# Substitutions in a nanobody directed at a Microbacterium PqqD family protein

The binder covered a surface of this Microbacterium PqqD family protein formed by an exposed β-strand and the largely hydrophobic face of a neighbouring helix.

Target sequence: MSSRYAIAPEVAWVDGTDGGRAQSIAYIARLDTAQLFELKDAAWLIWVLLDEGIDTADALRTEVDTLDAVVDFGPDGIEGFLSALEQTGLLVAA

Starting binder, a 124-residue nanobody: QVQLVESGGGLVQPGGSLRLSCAASGFTSSGANSGWFRQDPGKEREFVAALLFGDIITAYADSVKGRFTISRDNAKNTLYLQMNNPKPEDTAVYYCARADEETLDLAEGKYEYWGQGTQVTVSS

Structure prediction before any mutation:
Amino acid sequence: MSSRYAIAPEVAWVDGTDGGRAQSIAYIARLDTAQLFELKDAAWLIWVLLDEGIDTADALRTEVDTLDAVVDFGPDGIEGFLSALEQTGLLVAA
Amino acid sequence: QVQLVESGGGLVQPGGSLRLSCAASGFTSSGANSGWFRQDPGKEREFVAALLFGDIITAYADSVKGRFTISRDNAKNTLYLQMNNPKPEDTAVYYCARADEETLDLAEGKYEYWGQGTQVTVSS
């Protein structure tokens, strides 16, 4: 089954590139647990694409593959990374 | 054979700074999920900070945000916790921890390897 993901409703976040800051970091707070995360570089990019509505591993991989840079999410790839975000409550199945 | 050794603990004044180190040896890979936890006597061990997913994700407890910084020197296989502007409530034994699983779960049960701890005391 192909999974679709959405940013969880109990998550608040800001894009570190907003307001003229030149940092590829997403600052994320999980409001129900007070856990704070900083997603950098490749993790930031995936997060921003999710916010823009690109919401499956295949679609995200297609976007990342258009870049001139190599991105490594470990042995389980983008699918494993998205699953970890979901299991931690930053993403929900849509 | 595998080992985590903390150092750098001690007495520090409020508003000062202290840097903790955790030397890792005997592991077959570098860049594993690694973090710092702390514990007061009689209390549960609490999460402080972690580097996750090859250091592209950093996590902090709300109580230390903006004051503590976690980092790693992969050439030395050493994890650091820079403690700026410490407060008396930061007094605790600080533990270095490492996990084999790539996860964002910050629960101590996900961490398989632990150091012996280093005492940090912030004078009141």

Residues were numbered sequentially along each chain, not by an antibody convention. All structures and changes in binding were computational predictions, and none was confirmed by measurement.

At the start, binder I56, T58 and Y60 formed backbone hydrogen bonds with target K40, E38 and L36, respectively. In CDR2, F53 lay against target F81 and A84, and I57 against target L39 and F81. In CDR3, L104 met target A84, L85 and T88, and L106 met target Q35 and F37. Each variant was built on and compared with the incumbent, the best design up to that point.

## 1. D105P

Variant D105P gave a large gain in predicted affinity and became the incumbent. The CDR3 aspartate had only grazed target T88, and the proline made no persistent contact. Elsewhere, binder F53 gained target F73 and G80, and binder I56 gained target F81 while losing A43. Hydrogen bonds from binder I56 and T58 to target K40 disappeared. Proline restricts the backbone, so it may have acted indirectly by reshaping CDR3 and reseating the binder.

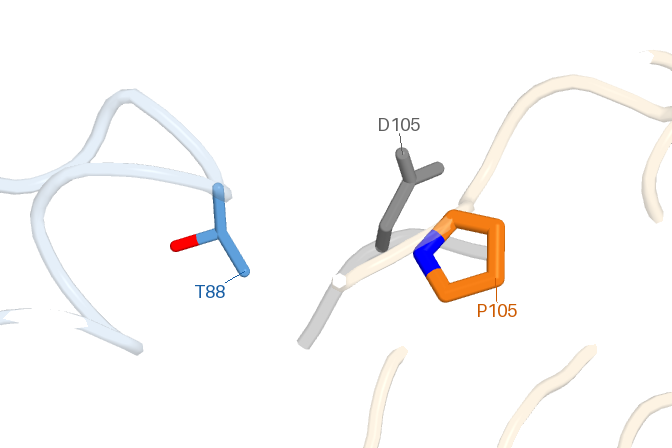
D105P near target T88, with the old side chain in gray, the new one in orange and target residues in blue. Dashes in these pictures mark polar contacts in a single prediction; only those that persist from model to model count as bonds in the text.

## 2. I56G

When I56G was applied, predicted binding went down sharply. The CDR2 isoleucine had rested against target F73 and F81, whereas the glycine variant could not be placed reliably on the target. Removing the side chain probably uncovered these aromatic rings and loosened the loop.

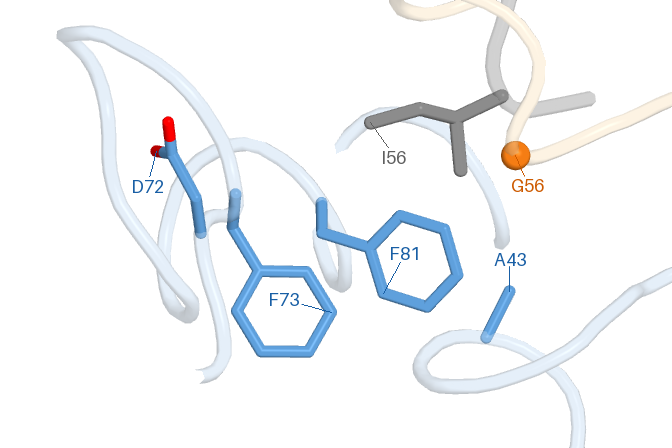
I56G with target A43, D72, F73 and F81.

## 3. I57Y

With I57Y, the binder was expected to bind far less tightly. I57 had sat between strand and helix, among target F37, L39, F81 and L85. No dependable complex emerged with tyrosine, whose bulky, polar-tipped ring may have fitted this hydrophobic pocket poorly.

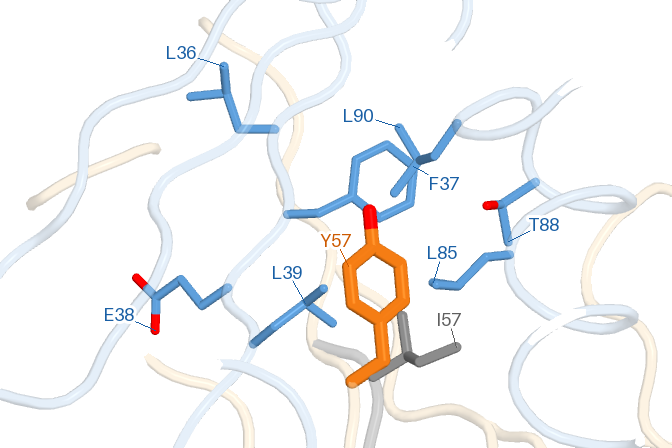
I57Y laid onto the earlier pose, near target F37, L39 and L85.

## 4. F53L

Variant F53L showed a large loss of predicted affinity. The phenylalanine had covered target F73, G80, F81 and A84, and with leucine the binding mode became uncertain. Leucine is also hydrophobic, but presumably could not replace a flat ring lying over the small glycine and alanine.

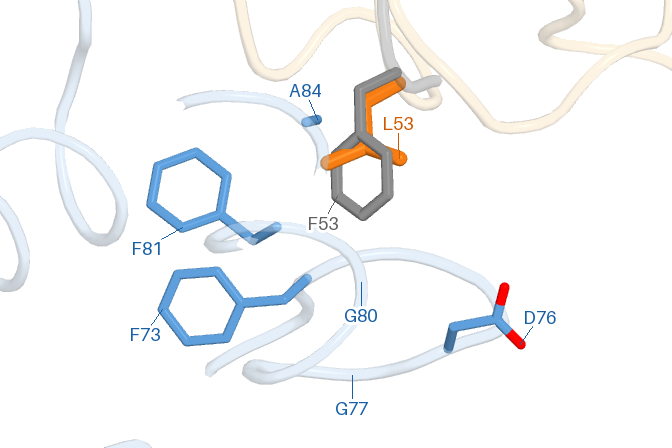
F53L with target F73, G80, F81 and A84.

## 5. T58R

When T58R was introduced, computed binding fell steeply. The backbone hydrogen bond to target E38 survived, but the arginine brought a positive charge close to target K40. Repulsion between the two was a likely cause.

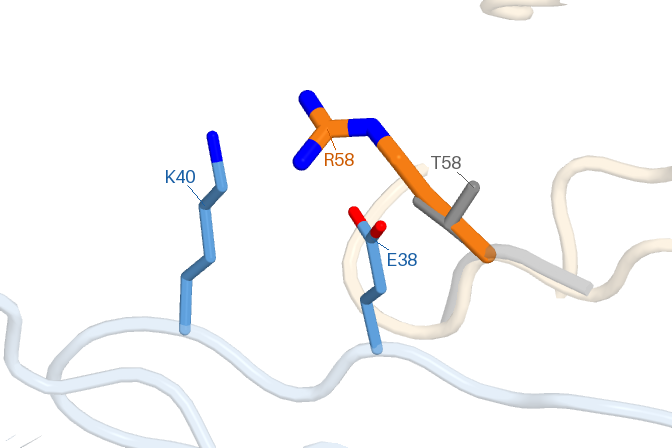
T58R with target E38 and K40.

## 6. D55E+I57V+T58I+E102Q

With D55E+I57V+T58I+E102Q, the binder was expected to bind much more weakly. Binder D55 and E102 had made no lasting contact, whereas I57 had filled the hydrophobic pocket and T58 had paired with target E38. The variant lacked a credible binding mode, and this result alone could not single out a substitution.

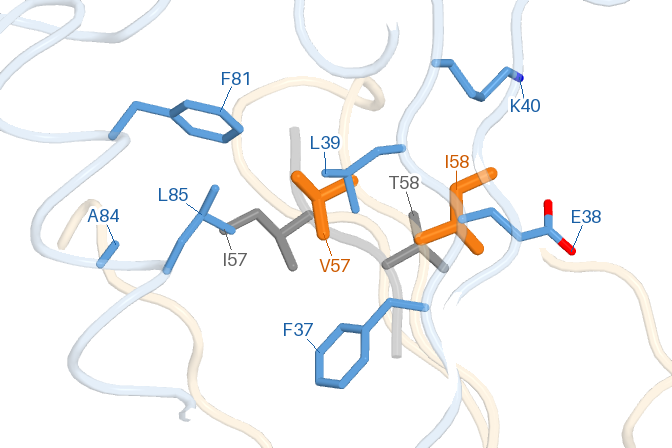
I57V and T58I with target F37, E38, L39, K40, F81 and L85.

## 7. I57V

Variant I57V produced a large drop in predicted affinity. Valine is only one carbon smaller than isoleucine, yet the fit against target F37, L39, F81 and L85 gave way to an uncertain placement. The pocket appeared to need complete filling. This substitution could by itself have accounted for the outcome of variant 6.

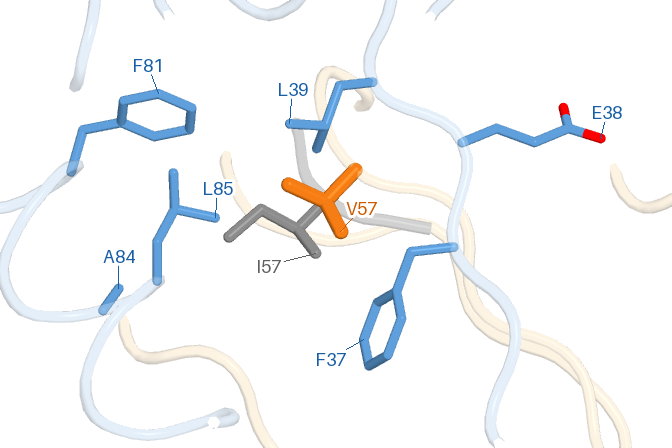
I57V with target F37, L39, F81 and L85.

## 8. L106Y

When L106Y was applied, modelled binding went down substantially. The CDR3 leucine had lightly touched target Q35 and F37, while the tyrosine merely brushed target T88. The larger ring may have been displaced from the strand, although such faint contacts did not explain the size of the loss.

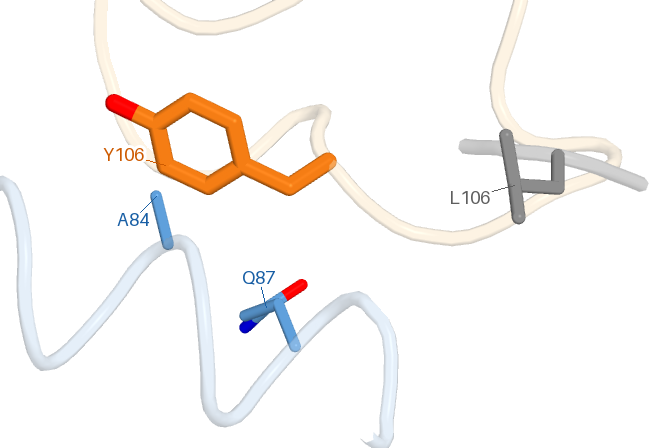
L106Y with target A84 and Q87, the old binder laid onto the new pose.

## 9. F53Y

With F53Y, the binder was expected to bind about as tightly as the incumbent, which was retained. Tyrosine preserved the ring's contacts with target F73, G80, F81 and A84 and added G74 and P75. It also hydrogen-bonded to the target backbone at F73, D76, G77 and F81. These bonds may only have repaid the cost of removing water from the hydroxyl group.

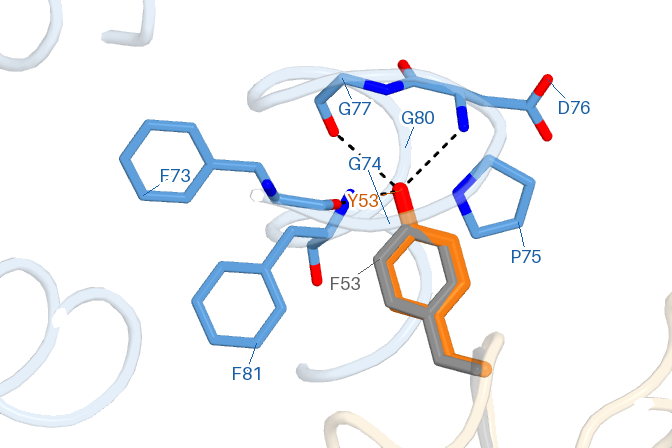
F53Y with target F73, G74, P75, D76, G77, G80 and F81.

## 10. L52R+T58P+L104E+L106A

Variant L52R+T58P+L104E+L106A gave a large loss of predicted affinity. In the incumbent, L52 had grazed target T88, T58 had paired with target E38, L104 had lain against target A84 and Q87, and L106 had brushed target Q35 and F37. The variant had no reliable placement. Proline lacks the amide hydrogen used in strand pairing, and charges replaced two leucines beside the helix, but these effects were not separated.

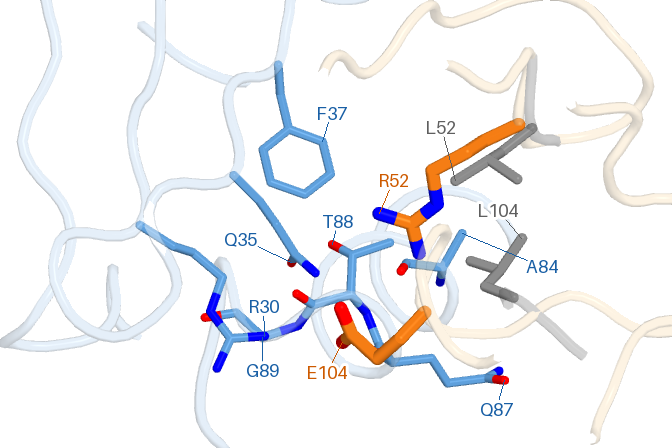
L104E and L52R laid onto the earlier pose, near target A84, Q87 and T88.

## 11. F53M

When F53M was made, predicted binding dropped sharply. The ring's contacts with target F73, G80, F81 and A84 gave way to a poorly defined complex. Like leucine, the flexible methionine probably supplied hydrophobicity without the necessary flat face.

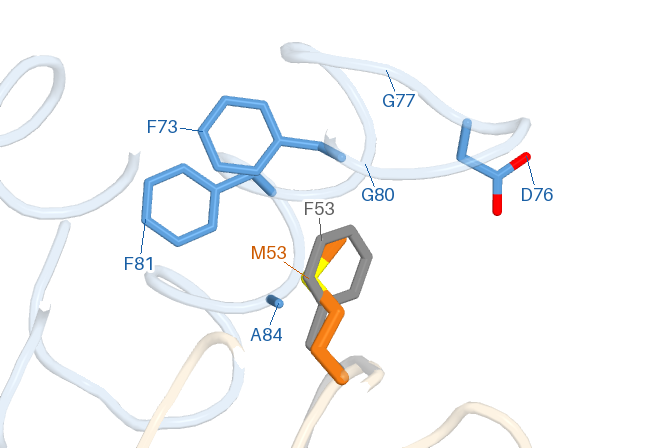
F53M with target F73, G80, F81 and A84.

## 12. F53W

With F53W, the binder was expected to bind far less tightly, and its position on the target was again unresolved. Aromatic character was therefore not sufficient. The site around target F73, G80, F81 and A84 seemed to accept a single six-membered ring but not the wider indole.

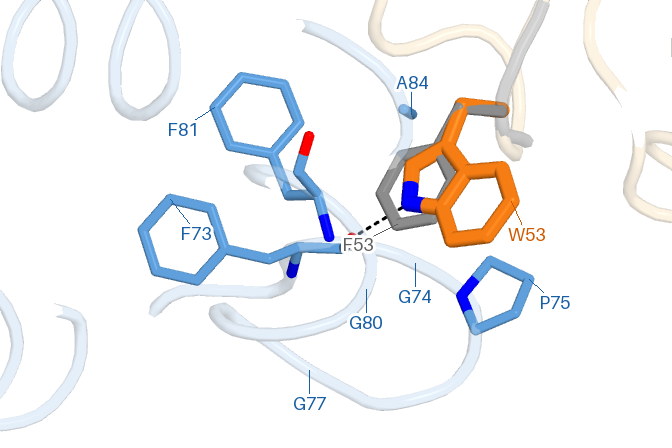
F53W with target F73, G77, G80, F81 and A84.

## 13. I57F

Variant I57F showed a large fall in predicted affinity. No trustworthy complex was obtained once phenylalanine replaced the isoleucine among target F37, L39, F81 and L85. Because this ring has no hydroxyl, the result suggested that bulk or shape had also been enough to exclude tyrosine.

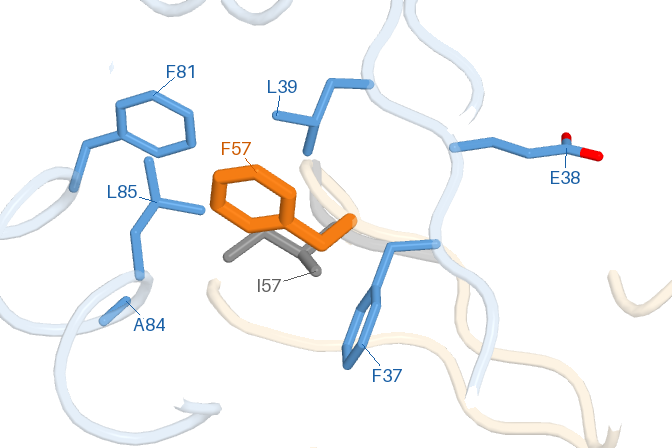
I57F laid onto the earlier pose, near target F37, L39, F81 and L85.

## 14. G54Y

When G54Y was applied, predicted binding went up, and the variant, which also carried D105P, became the incumbent. The CDR2 glycine had made no stable contact. Tyrosine reached the target loop before the helix, lying against P75 and D76 and hydrogen-bonding to D76. Aromatic rings stack well on proline, and a hydroxyl suits a neighbouring aspartate.

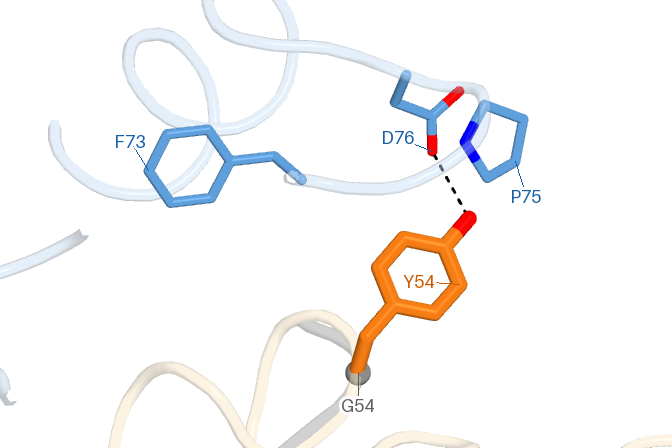
G54Y with target F73, P75 and D76.

## 15. Y54F

With Y54F, the binder was expected to bind less tightly, so tyrosine was kept. Phenylalanine still met target P75 but lost both the packing and the hydrogen bond with D76. Binder F53 also lost contact with target D76. As the residues differ only by a hydroxyl, that group probably helped secure the target loop.

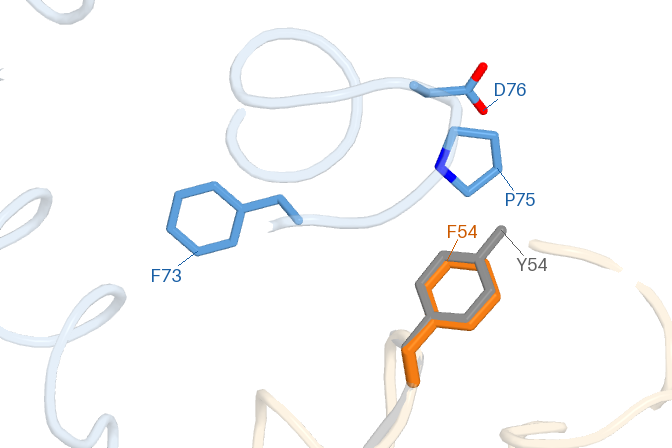
Y54F with target F73, P75 and D76.

## 16. N33T+L52I+T103S+Y111F

Variant N33T+L52I+T103S+Y111F gave a gain in predicted affinity and became the incumbent. I52 rested against target T88, which leucine had only grazed. Whereas T103 had just brushed target Q87, S103 lay against A84 and Q87 and hydrogen-bonded to the A84 backbone. Binder positions 33 and 111 had no persistent target contact before or after.

Elsewhere, binder K65 gained a salt bridge with target E38, binder E102 approached the like-charged target D76, and binder I57 lost contact with target F37. A closer fit along the helix plausibly helped, but no single substitution could be credited.

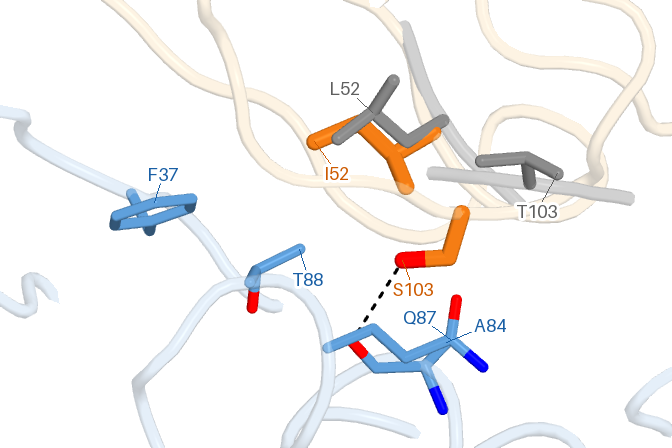
T103S and L52I with target F37, A84, Q87 and T88.

## 17. Y54V

When Y54V was introduced, computed binding went down steeply. Valine kept none of the tyrosine's contacts with target P75 and D76, and the salt bridge from binder K65 to target E38 was also lost. The short, branched side chain probably could not reach the loop.

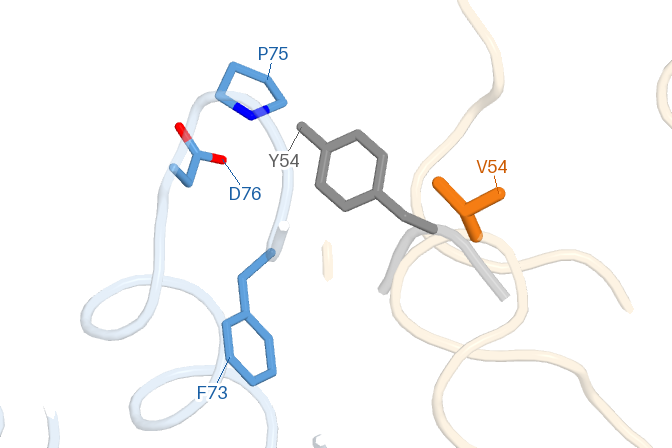
Y54V with target F73, P75 and D76.

## 18. I57T

With I57T, the binder was expected to bind much less tightly. The isoleucine had been nested against target L39, F81 and L85, whereas the threonine variant had no well-defined placement. Threonine probably underfilled the pocket, as valine seemed to, while also bringing a hydroxyl into nonpolar surroundings.

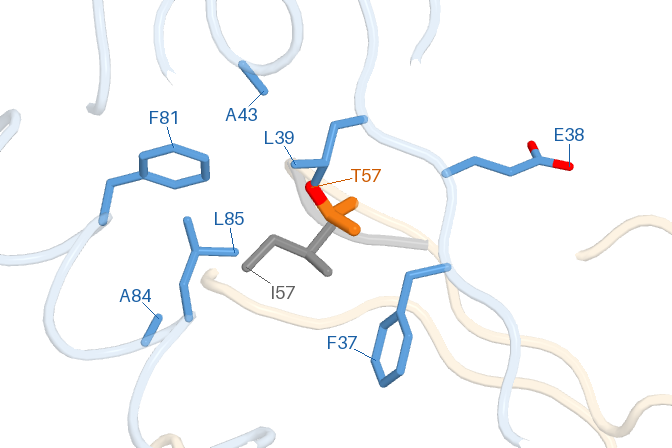
I57T laid onto the earlier pose, near target L39, F81 and L85.

## Final design and target preferences

The best design was variant 16, which carried N33T+L52I+G54Y+T103S+D105P+Y111F. Its predicted affinity was far above that of the starting binder, and its interface was modelled with confidence.

Final sequence: QVQLVESGGGLVQPGGSLRLSCAASGFTSSGATSGWFRQDPGKEREFVAALIFYDIITAYADSVKGRFTISRDNAKNTLYLQMNNPKPEDTAVYYCARADEESLPLAEGKFEYWGQGTQVTVSS

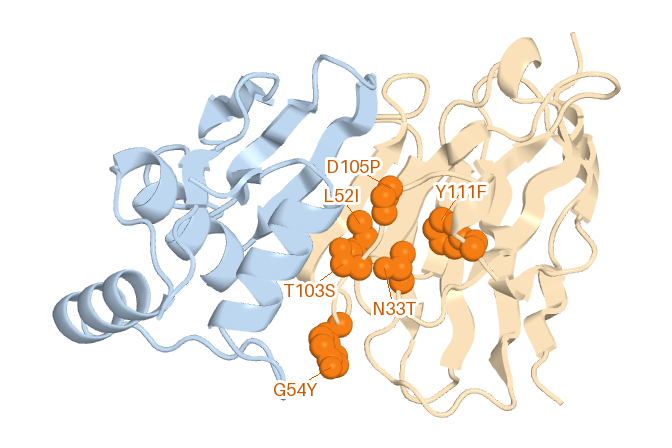
The final complex, with the target in pale blue, the binder in pale orange and side chains that differ from the start as orange spheres.

The predictions favored a binder that paired with the target strand, through the backbones of T58, Y60 and D62, and fitted CDR2 side chains closely against the adjacent hydrophobic surface. Binder position 57 preferred isoleucine against target L39, F81 and L85, and position 56 preferred isoleucine to glycine against target F73 and F81. Position 53 accepted phenylalanine or tyrosine over target G80, F81 and A84. At position 54, tyrosine served best, supplying a ring for target P75 and a hydroxyl for D76. In CDR3, proline at 105 and leucine at 106 were favored, while I52 and S103 along the target helix were supported only as part of a group.

The predictions disfavored smaller, polar or aromatic residues at binder position 57, leucine, methionine or tryptophan at 53, loss of the hydroxyl or ring at 54, and tyrosine at 106. They also argued against a positive charge at position 58, beside target K40.